# Fitting a nanobody to an HxlR-type protein, swap by swap

The starting design was a 121-residue nanobody set against an HTH hxlR-type domain-containing protein from Acinetobacter. It sat on a mostly helical surface, touching it with two of its binding loops, CDR2 and CDR3, and with part of its framework. Every structure and outcome here was computed by assessing a predicted interface, and none was measured.

Target sequence: MSKNYQKLEDVIGCKWSVSVLLAVATGINRPGMLEKHIDGISTKVLSERLRKLTVYGLLDKHSFAEIPPRTEYTLTLLGKKLISIIQQIHELDANSTDIH

Starting nanobody: QVQLQESGGGLEQPGGSLRLSCATSGVNQKDFTFGWYRQAPGKQRELVATFRITDSEDYADFVEGRFTISRDNAKNTVYLQMNGLRPEDTAVYYCHALNLLSPWPNLDFYWGQGTQVTVSS

The predicted pose of the binder on its target:
């Protein structure tokens, strides 16, 4: 099993990681905004997930030297591909109401 | 509260056209993605067309270029233009909205009441 597959499996199995990716996909790209929009996520968990997703190559971090300092995240090409797969997983579930 | 209301269904001849509308309310358009499903009697509900989060649009293979999904954000309305209708397109058509900010893996989604499309044989 490739180590890249293990990273993707780790992401898909973690609700906070997928929730962060989905929120960034909708244009919510600053840590403070993400914390407000993702119900129940703590600042510590969010910071760890953003770091992990960046290290995994699913997000790009952009730092801006302004007052106050601003950090933004965007999806990489791999991140965009993973989001499309996540949507397709949902569509399989929506096509069949009998799968448990 | 999210509400989806379909309209525009009806009876058509083979080769005819219909335009389905889905009026949306209670949604922040950028936080949701929309699609159309259909269900014929005795069959499972199946995807017809959807907006992709990171791509423009996607269609089921059976559409064969005959249908087009579109939207008018000023009117909060999603459309399905259906051309080249066939008897096998007869079904109830449902508007679908997916809340992208829902907790994974239990993403919240919503259905309209459905609009009947009947294509005579």
């Amino acid at each position: 099993m490739s180590k890249n597959y293990q990273k993707l499996e780790d992401v898909i199995g973690c609700k906070w990681s997928v929730s962060v990716l989905l929120a960034v996909a909708t244009g919510i790209n600053r840590p403070g905004m993400l914390e407000k929009h993702i119900d129940g996520i703590s600042t510590k968990v969010l910071s760890e997930r953003l770091r992990k997703l960046t290290v995994y190559g699913l997000l790009d971090k952009h730092s801006f030297a302004e007052i106050p300092p601003r950090t933004e995240y965007t999806l990489t090409l791999l991140g965009k591909k993973l989001i499309s797969i996540i949507q397709q997983i949902h569509e399989l579930d929506a096509n069949s109401t009998d799968i448990h | 509260q999210v509400q989806l209301q379909e309209s525009g269904g009806g009876l058509e001849q083979p080769g005819g056209s219909l335009r389905l509308s889905c009026a949306t309310s209670g949604v922040n358009q950028k936080d949701f993605t929309f699609g159309w499903y259909r269900q014929a009697p005795g069959k499972q509900r199946e995807l017809v067309a959807t907006f992709r989060i990171t791509d423009s649009e996607d269609y089921a293979d059976f559409v064969e270029g005959r249908f087009t999904i579109s939207r008018d954000n000023a009117k909060n309305t999603v459309y399905l233009q259906m051309n080249g209708l066939r008897p096998e397109d007869t079904a109830v058509y449902y508007c679908h909205a997916l809340n992208l900010l829902s907790p994974w893996p239990n993403l919240d989604f919503y259905w309209g009441q459905g609009t009947q499309v009947t294509v005579s044989s």

Residues are numbered sequentially along each chain, without an antibody numbering scheme. CDR2 met the target from Lys80 to Glu91, while CDR3 reached from the target's Ile12 and Leu22 across to its His90. Each trial altered the nanobody and was compared with the reference, the best design up to then.

## CDR2 and the neighboring loops

Trial 1 combined F51L and P103G. The nanobody's Phe51 had hydrogen-bonded through its backbone to the target's Gln87, and Pro103 had grazed the target's Ser19. Predicted binding was essentially unchanged, so the start remained the reference. Neither new residue held a steady contact, but hydrogen bonds from the nanobody's Thr33 and Thr50 to the target's Gln87 and Glu91 may have compensated.

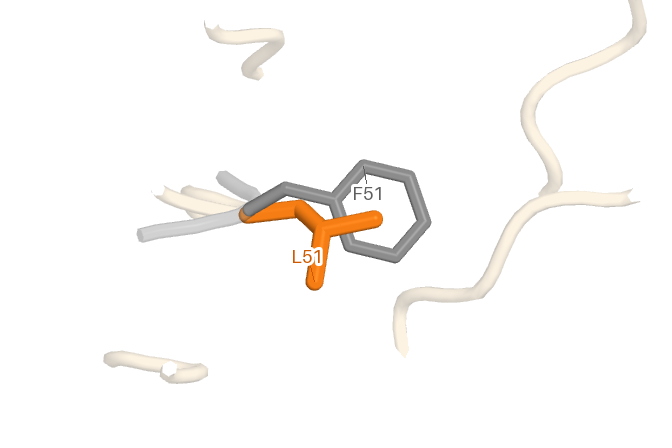
F51L in close-up, where old side chains are gray, new ones orange and target residues blue, though here none is near enough to draw. Each close-up shows one of several predicted models, with close polar atoms joined by dashes; the text follows the consensus of the predictions, so the two can differ.

Trial 2 made K30Q and I53Q. Lys30 had only brushed the target's Thr26, whereas Ile53 lay against the target's Ile83 and Gln87, with a backbone hydrogen bond to the latter. Computed binding went down sharply, and no reliable pose emerged. A polar amide may suit Ile53's greasy surroundings poorly, though the swaps were not separated.

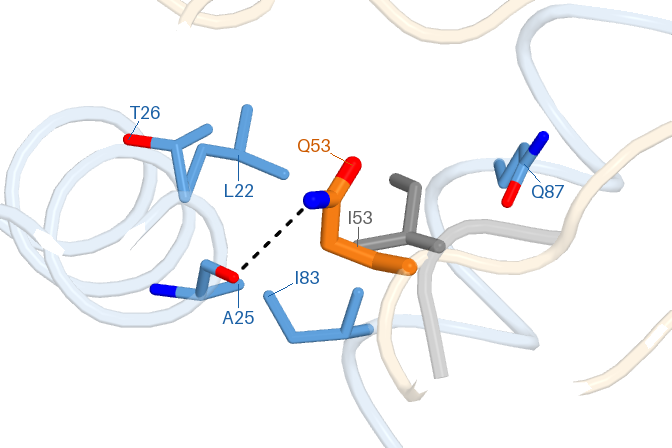
I53Q among the target's Leu22, Ala25, Thr26, Ile83 and Gln87.

In trial 3, T54S trimmed a residue touching the target's Lys80 and Ile83, and F109Y added a hydroxyl to a ring resting on the target's His90. The pair was computed to be strongly unfavorable and could not be placed with confidence. The lost methyl or a crowded hydroxyl could have been responsible.

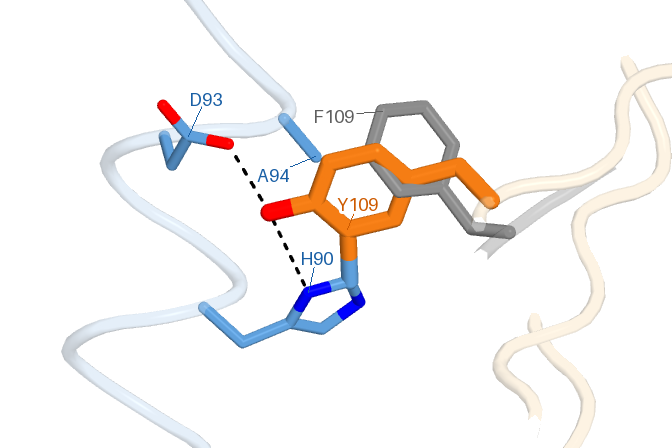
F109Y beside the target's His90, Asp93 and Ala94.

Trial 4 paired T33N, at a marginal contact with the target's Gln87, with L107A, at a contact with its Leu22. By the model, this variant was far less likely to bind, and its position was uncertain. Alanine may have left a gap, but the asparagine cannot be ruled out.

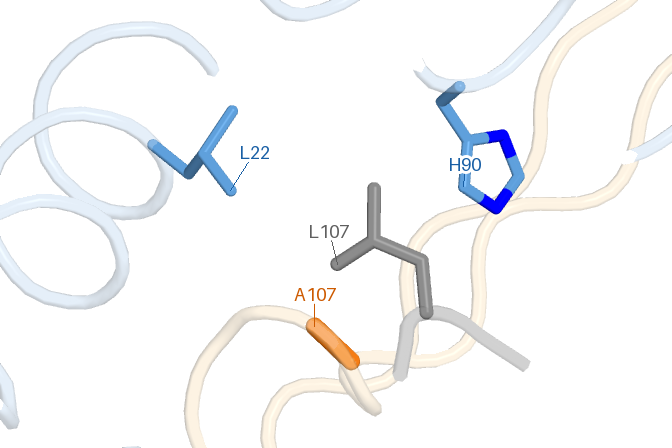
L107A near the target's Leu22 and His90.

## The middle of CDR3

Trial 5 tested L101P alone, replacing a leucine nestled against the target's Ala23 and Ile28. Predicted binding was greatly reduced, with no trustworthy pose. Proline has less reach and restricts the backbone, so it probably disturbed both the packing and the loop's shape.

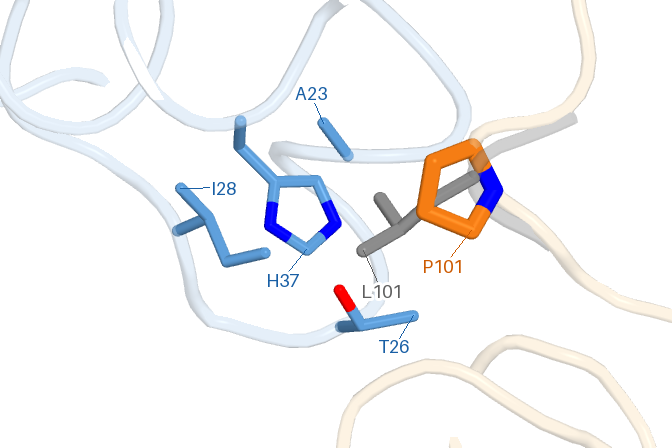
L101P with the target's Ala23, Thr26, Ile28 and His37.

Trial 6 was W104L. The tryptophan had touched the target's Lys15, Val18, Ile86 and Ile89 and hydrogen-bonded to the backbone of its Ile12. Computed binding went down steeply, and the model found no convincing arrangement. Leucine is hydrophobic too, but lacks the broad ring and its NH donor, which suggests that this pocket needs more than a greasy filler.

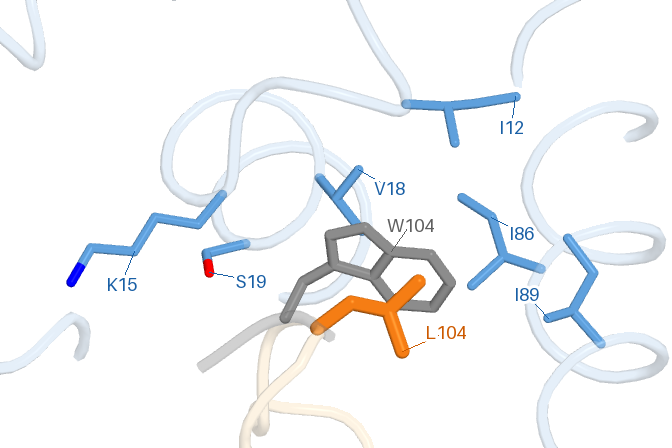
W104L laid onto the earlier design's pose, amid the target's Ile12, Lys15, Val18, Ser19, Ile86 and Ile89.

## Positions along CDR2 and CDR3

Trial 7 brought together F51Y, where the backbone bonded to the target's Gln87, and S102D, at a glancing contact with its Ser19. Predicted binding was reduced, and the pose was doubtful. The added hydroxyl or the new charge may have fitted badly, but no contacts were available to tell.

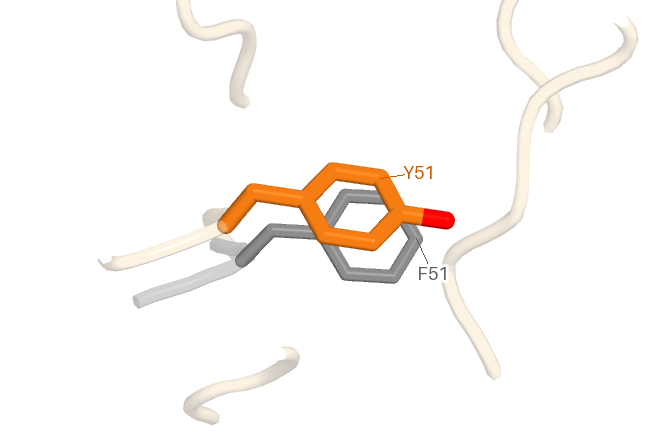
F51Y, with no target residue close enough to show.

Trial 8, D55I, changed an aspartate that had no lasting contact with the target. The swap was computed to be unfavorable and left the placement unresolved. Contacts do not explain this; perhaps the aspartate helped shape the CDR2 turn.

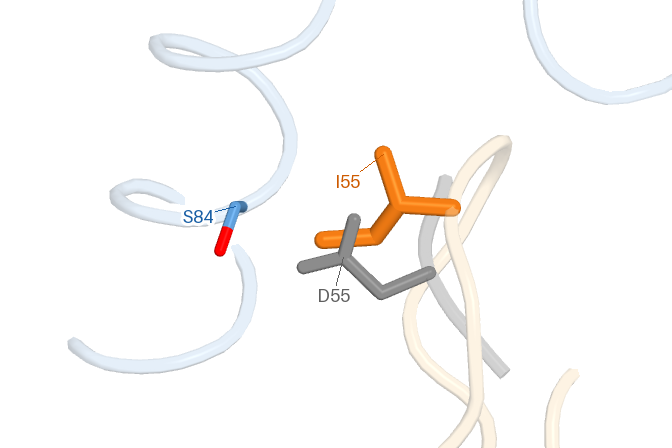
D55I near the target's Ser84.

Next door, trial 9 made T54I, at the threonine touching the target's Lys80 and Ile83. Computed binding went up, and this design became the reference. Ile54 kept the same partners, while the nanobody's Trp104 gained a backbone hydrogen bond to the target's Ser19 and left its Lys15. Isoleucine branches like threonine but replaces the hydroxyl with hydrocarbon, which probably suited the target's Ile83 and the nonpolar stem of its Lys80.

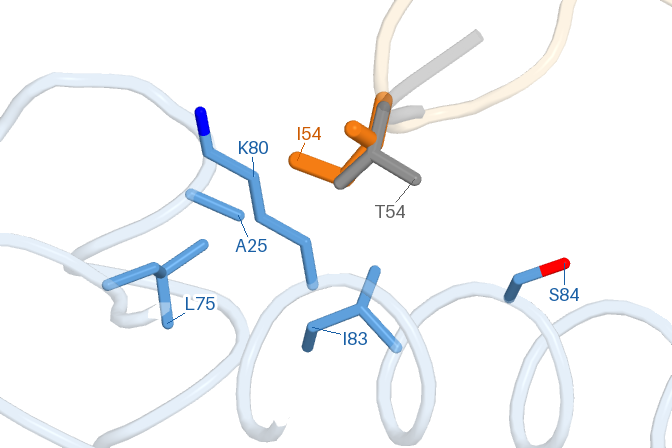
T54I facing the target's Ala25, Leu75, Lys80, Ile83 and Ser84.

Trial 10 tried L98F and L101M, at leucines touching the target's His90 and its Ala23 and Ile28, respectively. The model made this design much less likely to bind. Both new residues kept those partners, but the nanobody's Leu107 shifted from the target's Leu22 to His90. So small a rearrangement hardly explains the drop, though the new side chains may have fitted less snugly.

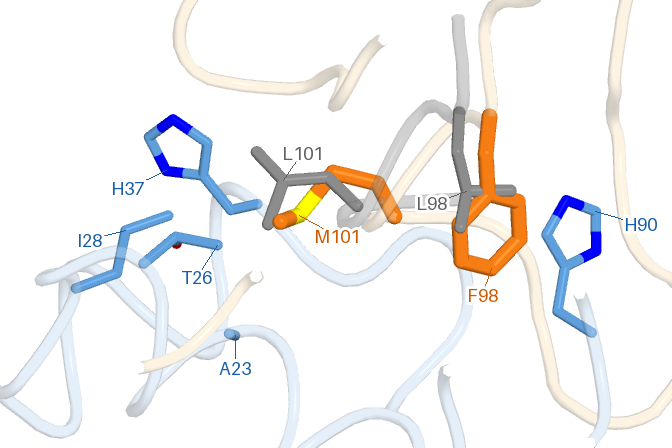
L101M and L98F with the target's Ala23, Thr26, Ile28, His37 and His90.

Trial 11 joined I54Y, at the contact with the target's Lys80 and Ile83, to L101T, at the contact with its Ala23 and Ile28. Predicted binding was reduced. Tyr54 reached the target's Leu75 and hydrogen-bonded to the backbone of its Ala25, while Thr101 moved to the target's Thr26 and His37. The nanobody's Ile53 lost hold of the target's Gln87, so the pair may have nudged CDR2 out of place.

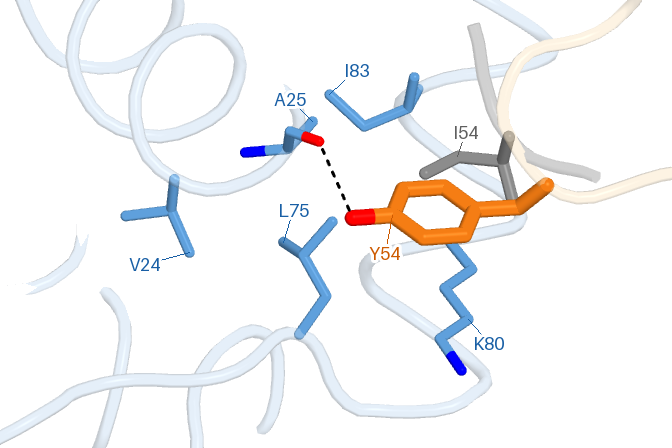
I54Y against the target's Val24, Ala25, Leu75, Lys80 and Ile83.

## Along the target's C-terminal helix

Trial 12 introduced D58N and F109H. Asp58 had made no steady contact, and Phe109 had leaned on the target's His90. Predicted binding was improved, and both swaps entered the reference. Asn58 and the nanobody's Thr50 now hydrogen-bonded to the target's Glu91, while His109 bonded to the target's Asp93 and touched its Ala94. Removing a negative charge and offering hydrogen-bond donors plausibly suited this acidic stretch, although neither swap was tested alone.

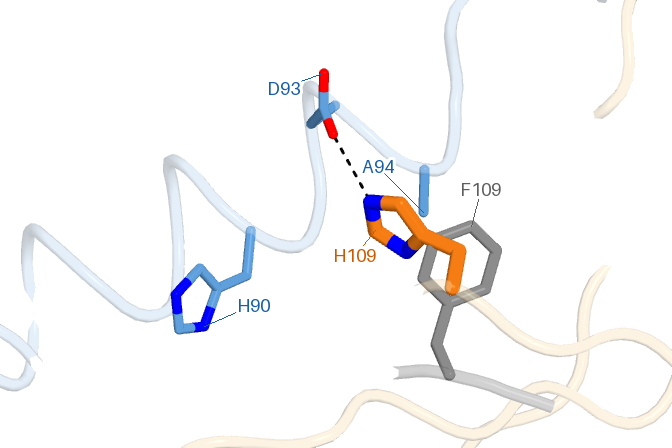
F109H alongside the target's His90, Asp93 and Ala94.

In trial 13, I53V shortened a residue now touching the target's Ala25, Thr26 and Gln87. Computed binding held steady, and the reference stayed. Valine preserved those contacts and the backbone bond to Gln87, so the extra carbon seemed dispensable.

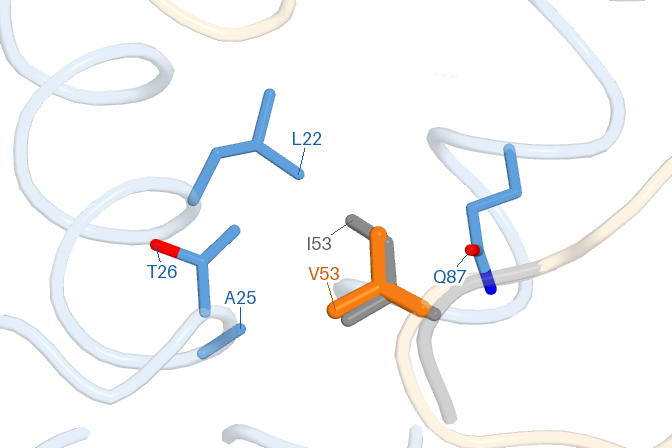
I53V with the target's Leu22, Ala25, Thr26 and Gln87.

Trial 14 made R52H and D55H. Arg52 had lain against the target's Gln87 and formed a salt bridge with its Glu91, while Asp55 had skimmed its Ser84. The combination was computed to be highly unfavorable. His52 touched the target's Ser84 and Gln87, but the salt bridge vanished, as did the bonds from the nanobody's Thr50 and Asn58 to Glu91. A shorter, mostly neutral histidine probably could not sustain that network, though the swap at 55 may also have hurt.

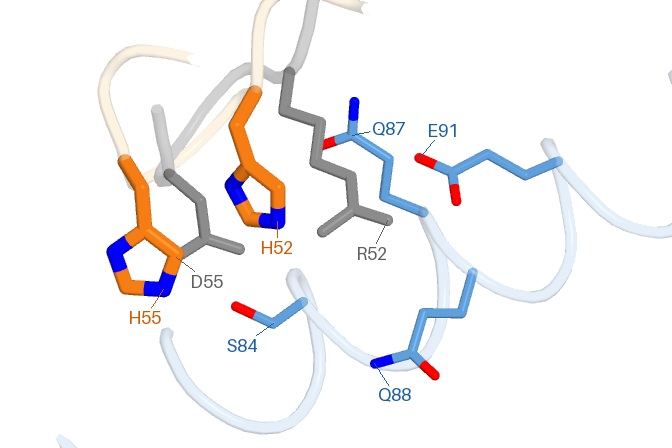
R52H and D55H by the target's Ser84, Gln87, Gln88 and Glu91.

## CDR1 and the surrounding contacts

Trial 15 was D31N, at an aspartate that touched and hydrogen-bonded to the target's His37. Predicted binding stayed about level, and the swap was not kept. Asn31 merely brushed the target's Thr26, Ile28 and His37, suggesting that the bond had contributed little.

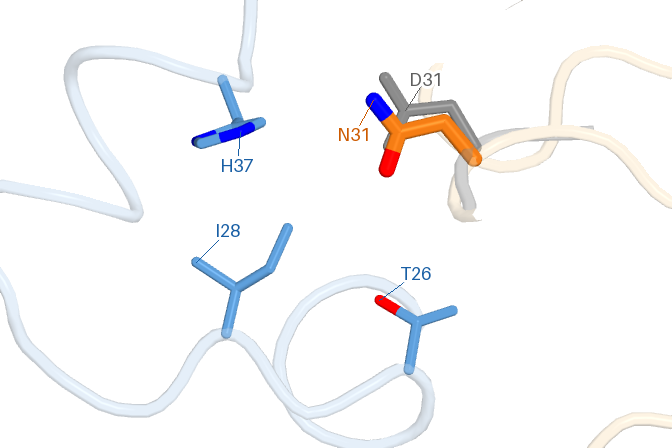
D31N near the target's Thr26, Ile28 and His37.

Trial 16 combined I53M, at the contact with the target's Ala25, Thr26 and Gln87, with L100I, at a leucine lightly touching its Leu22, Thr26 and His90. The design was about as likely to bind as the reference, by the model, and was set aside. Met53 reached the target's Leu22 and Ile83 and kept the backbone bond to Gln87, while Ile100 stayed peripheral. Position 53 appeared to accept several nonpolar shapes.

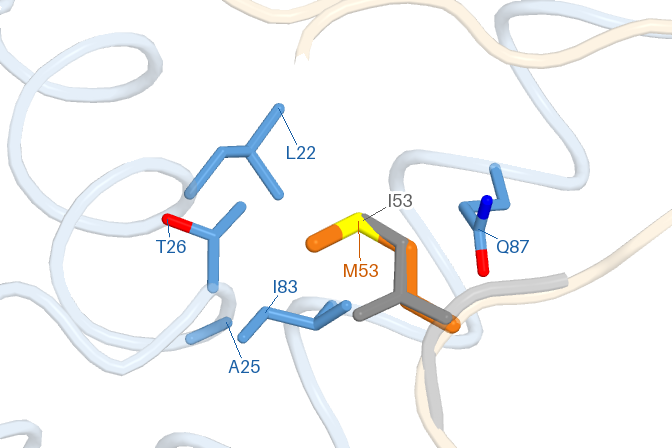
I53M among the target's Leu22, Ala25, Thr26, Ile83 and Gln87.

Trial 17, S102Q, lengthened a residue whose backbone now hydrogen-bonded to the target's Ser19. Computed binding barely moved, so the serine stayed. Glutamine kept the bond, as might be expected of a main-chain contact.

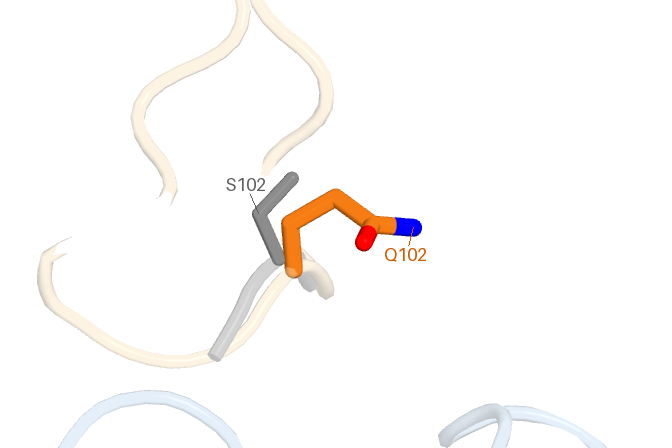
S102Q, with no target residue within drawing range.

Trial 18 tested L107F, where the leucine now rested on the target's His90 and Asp93. Predicted binding was effectively unchanged, as was the reference. The ring kept both partners, while the nanobody's Trp104 gained contact with the target's Ile86 but lost its bond to Ile12. Gains and losses may have cancelled.

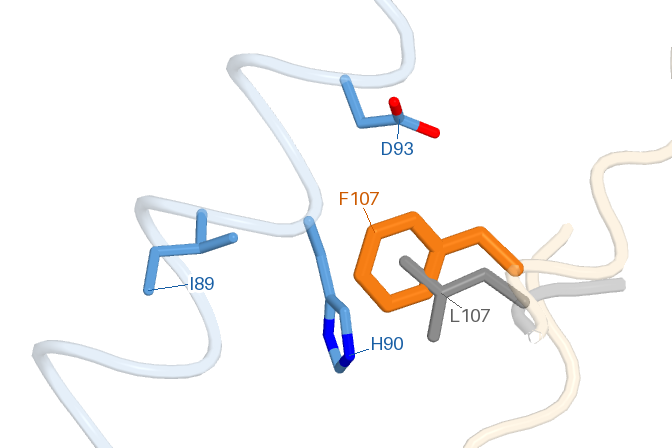
L107F next to the target's Ile89, His90 and Asp93.

Trial 19 paired D31L, at the aspartate bonded to the target's His37, with I54L, at the isoleucine touching its Lys80 and Ile83. Computed binding went up, and both swaps were kept. Leu31 settled on the target's Thr26 and Leu54 on its Ala25, while the nanobody's Ile53 regained the target's Ile83. Better nonpolar coverage of this patch is a plausible reason, but the credit cannot be divided.

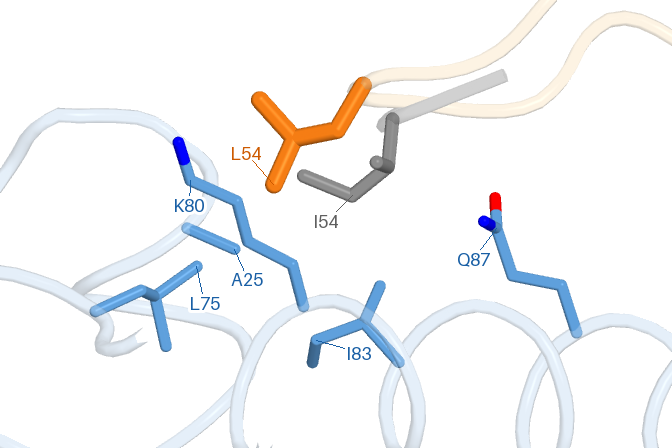
I54L with the target's Ala25, Leu75, Lys80, Ile83 and Gln87.

## The whole interface

That design was the best overall. It differed from the start by D31L, T54L, D58N and F109H, its interface was modelled with confidence, and its predicted binding was greatly improved.

Final nanobody: QVQLQESGGGLEQPGGSLRLSCATSGVNQKLFTFGWYRQAPGKQRELVATFRILDSENYADFVEGRFTISRDNAKNTVYLQMNGLRPEDTAVYYCHALNLLSPWPNLDHYWGQGTQVTVSS

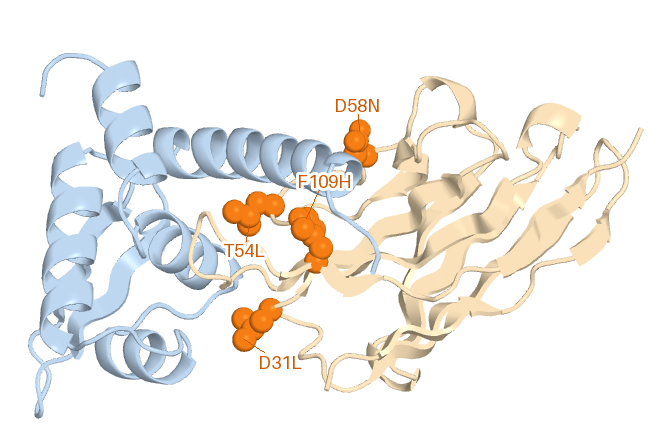
The final complex, with the target pale blue, the nanobody pale orange and the side chains that differ from the start as orange spheres.

On the target's nonpolar surfaces, the predictions favor hydrophobic side chains of fitting shape. They favor the nanobody's Trp104 in the pocket around the target's Ile12, Val18, Ile86 and Ile89, with Leu101 near the target's Ala23 and Leu98 on its His90. By the target's Ala25 and Ile83, they favor isoleucine or leucine at nanobody position 54, and accept isoleucine, valine or methionine at 53. Leu31 beside the target's Thr26 has support only as part of a pair.

Along the target's acidic stretch, the predictions favor positive charge and hydrogen-bond donors: the nanobody's Arg52, Thr50 and Asn58 around Glu91, and His109 at Asp93. The backbone bond from nanobody position 53 to the target's Gln87 also appears worth preserving.

The clearest swaps to avoid, each computed to be unfavorable on its own, are W104L, L101P and D55I. Paired trials add more tentative warnings against losing Arg52, making position 53 polar, shrinking Leu107 or enlarging Leu98.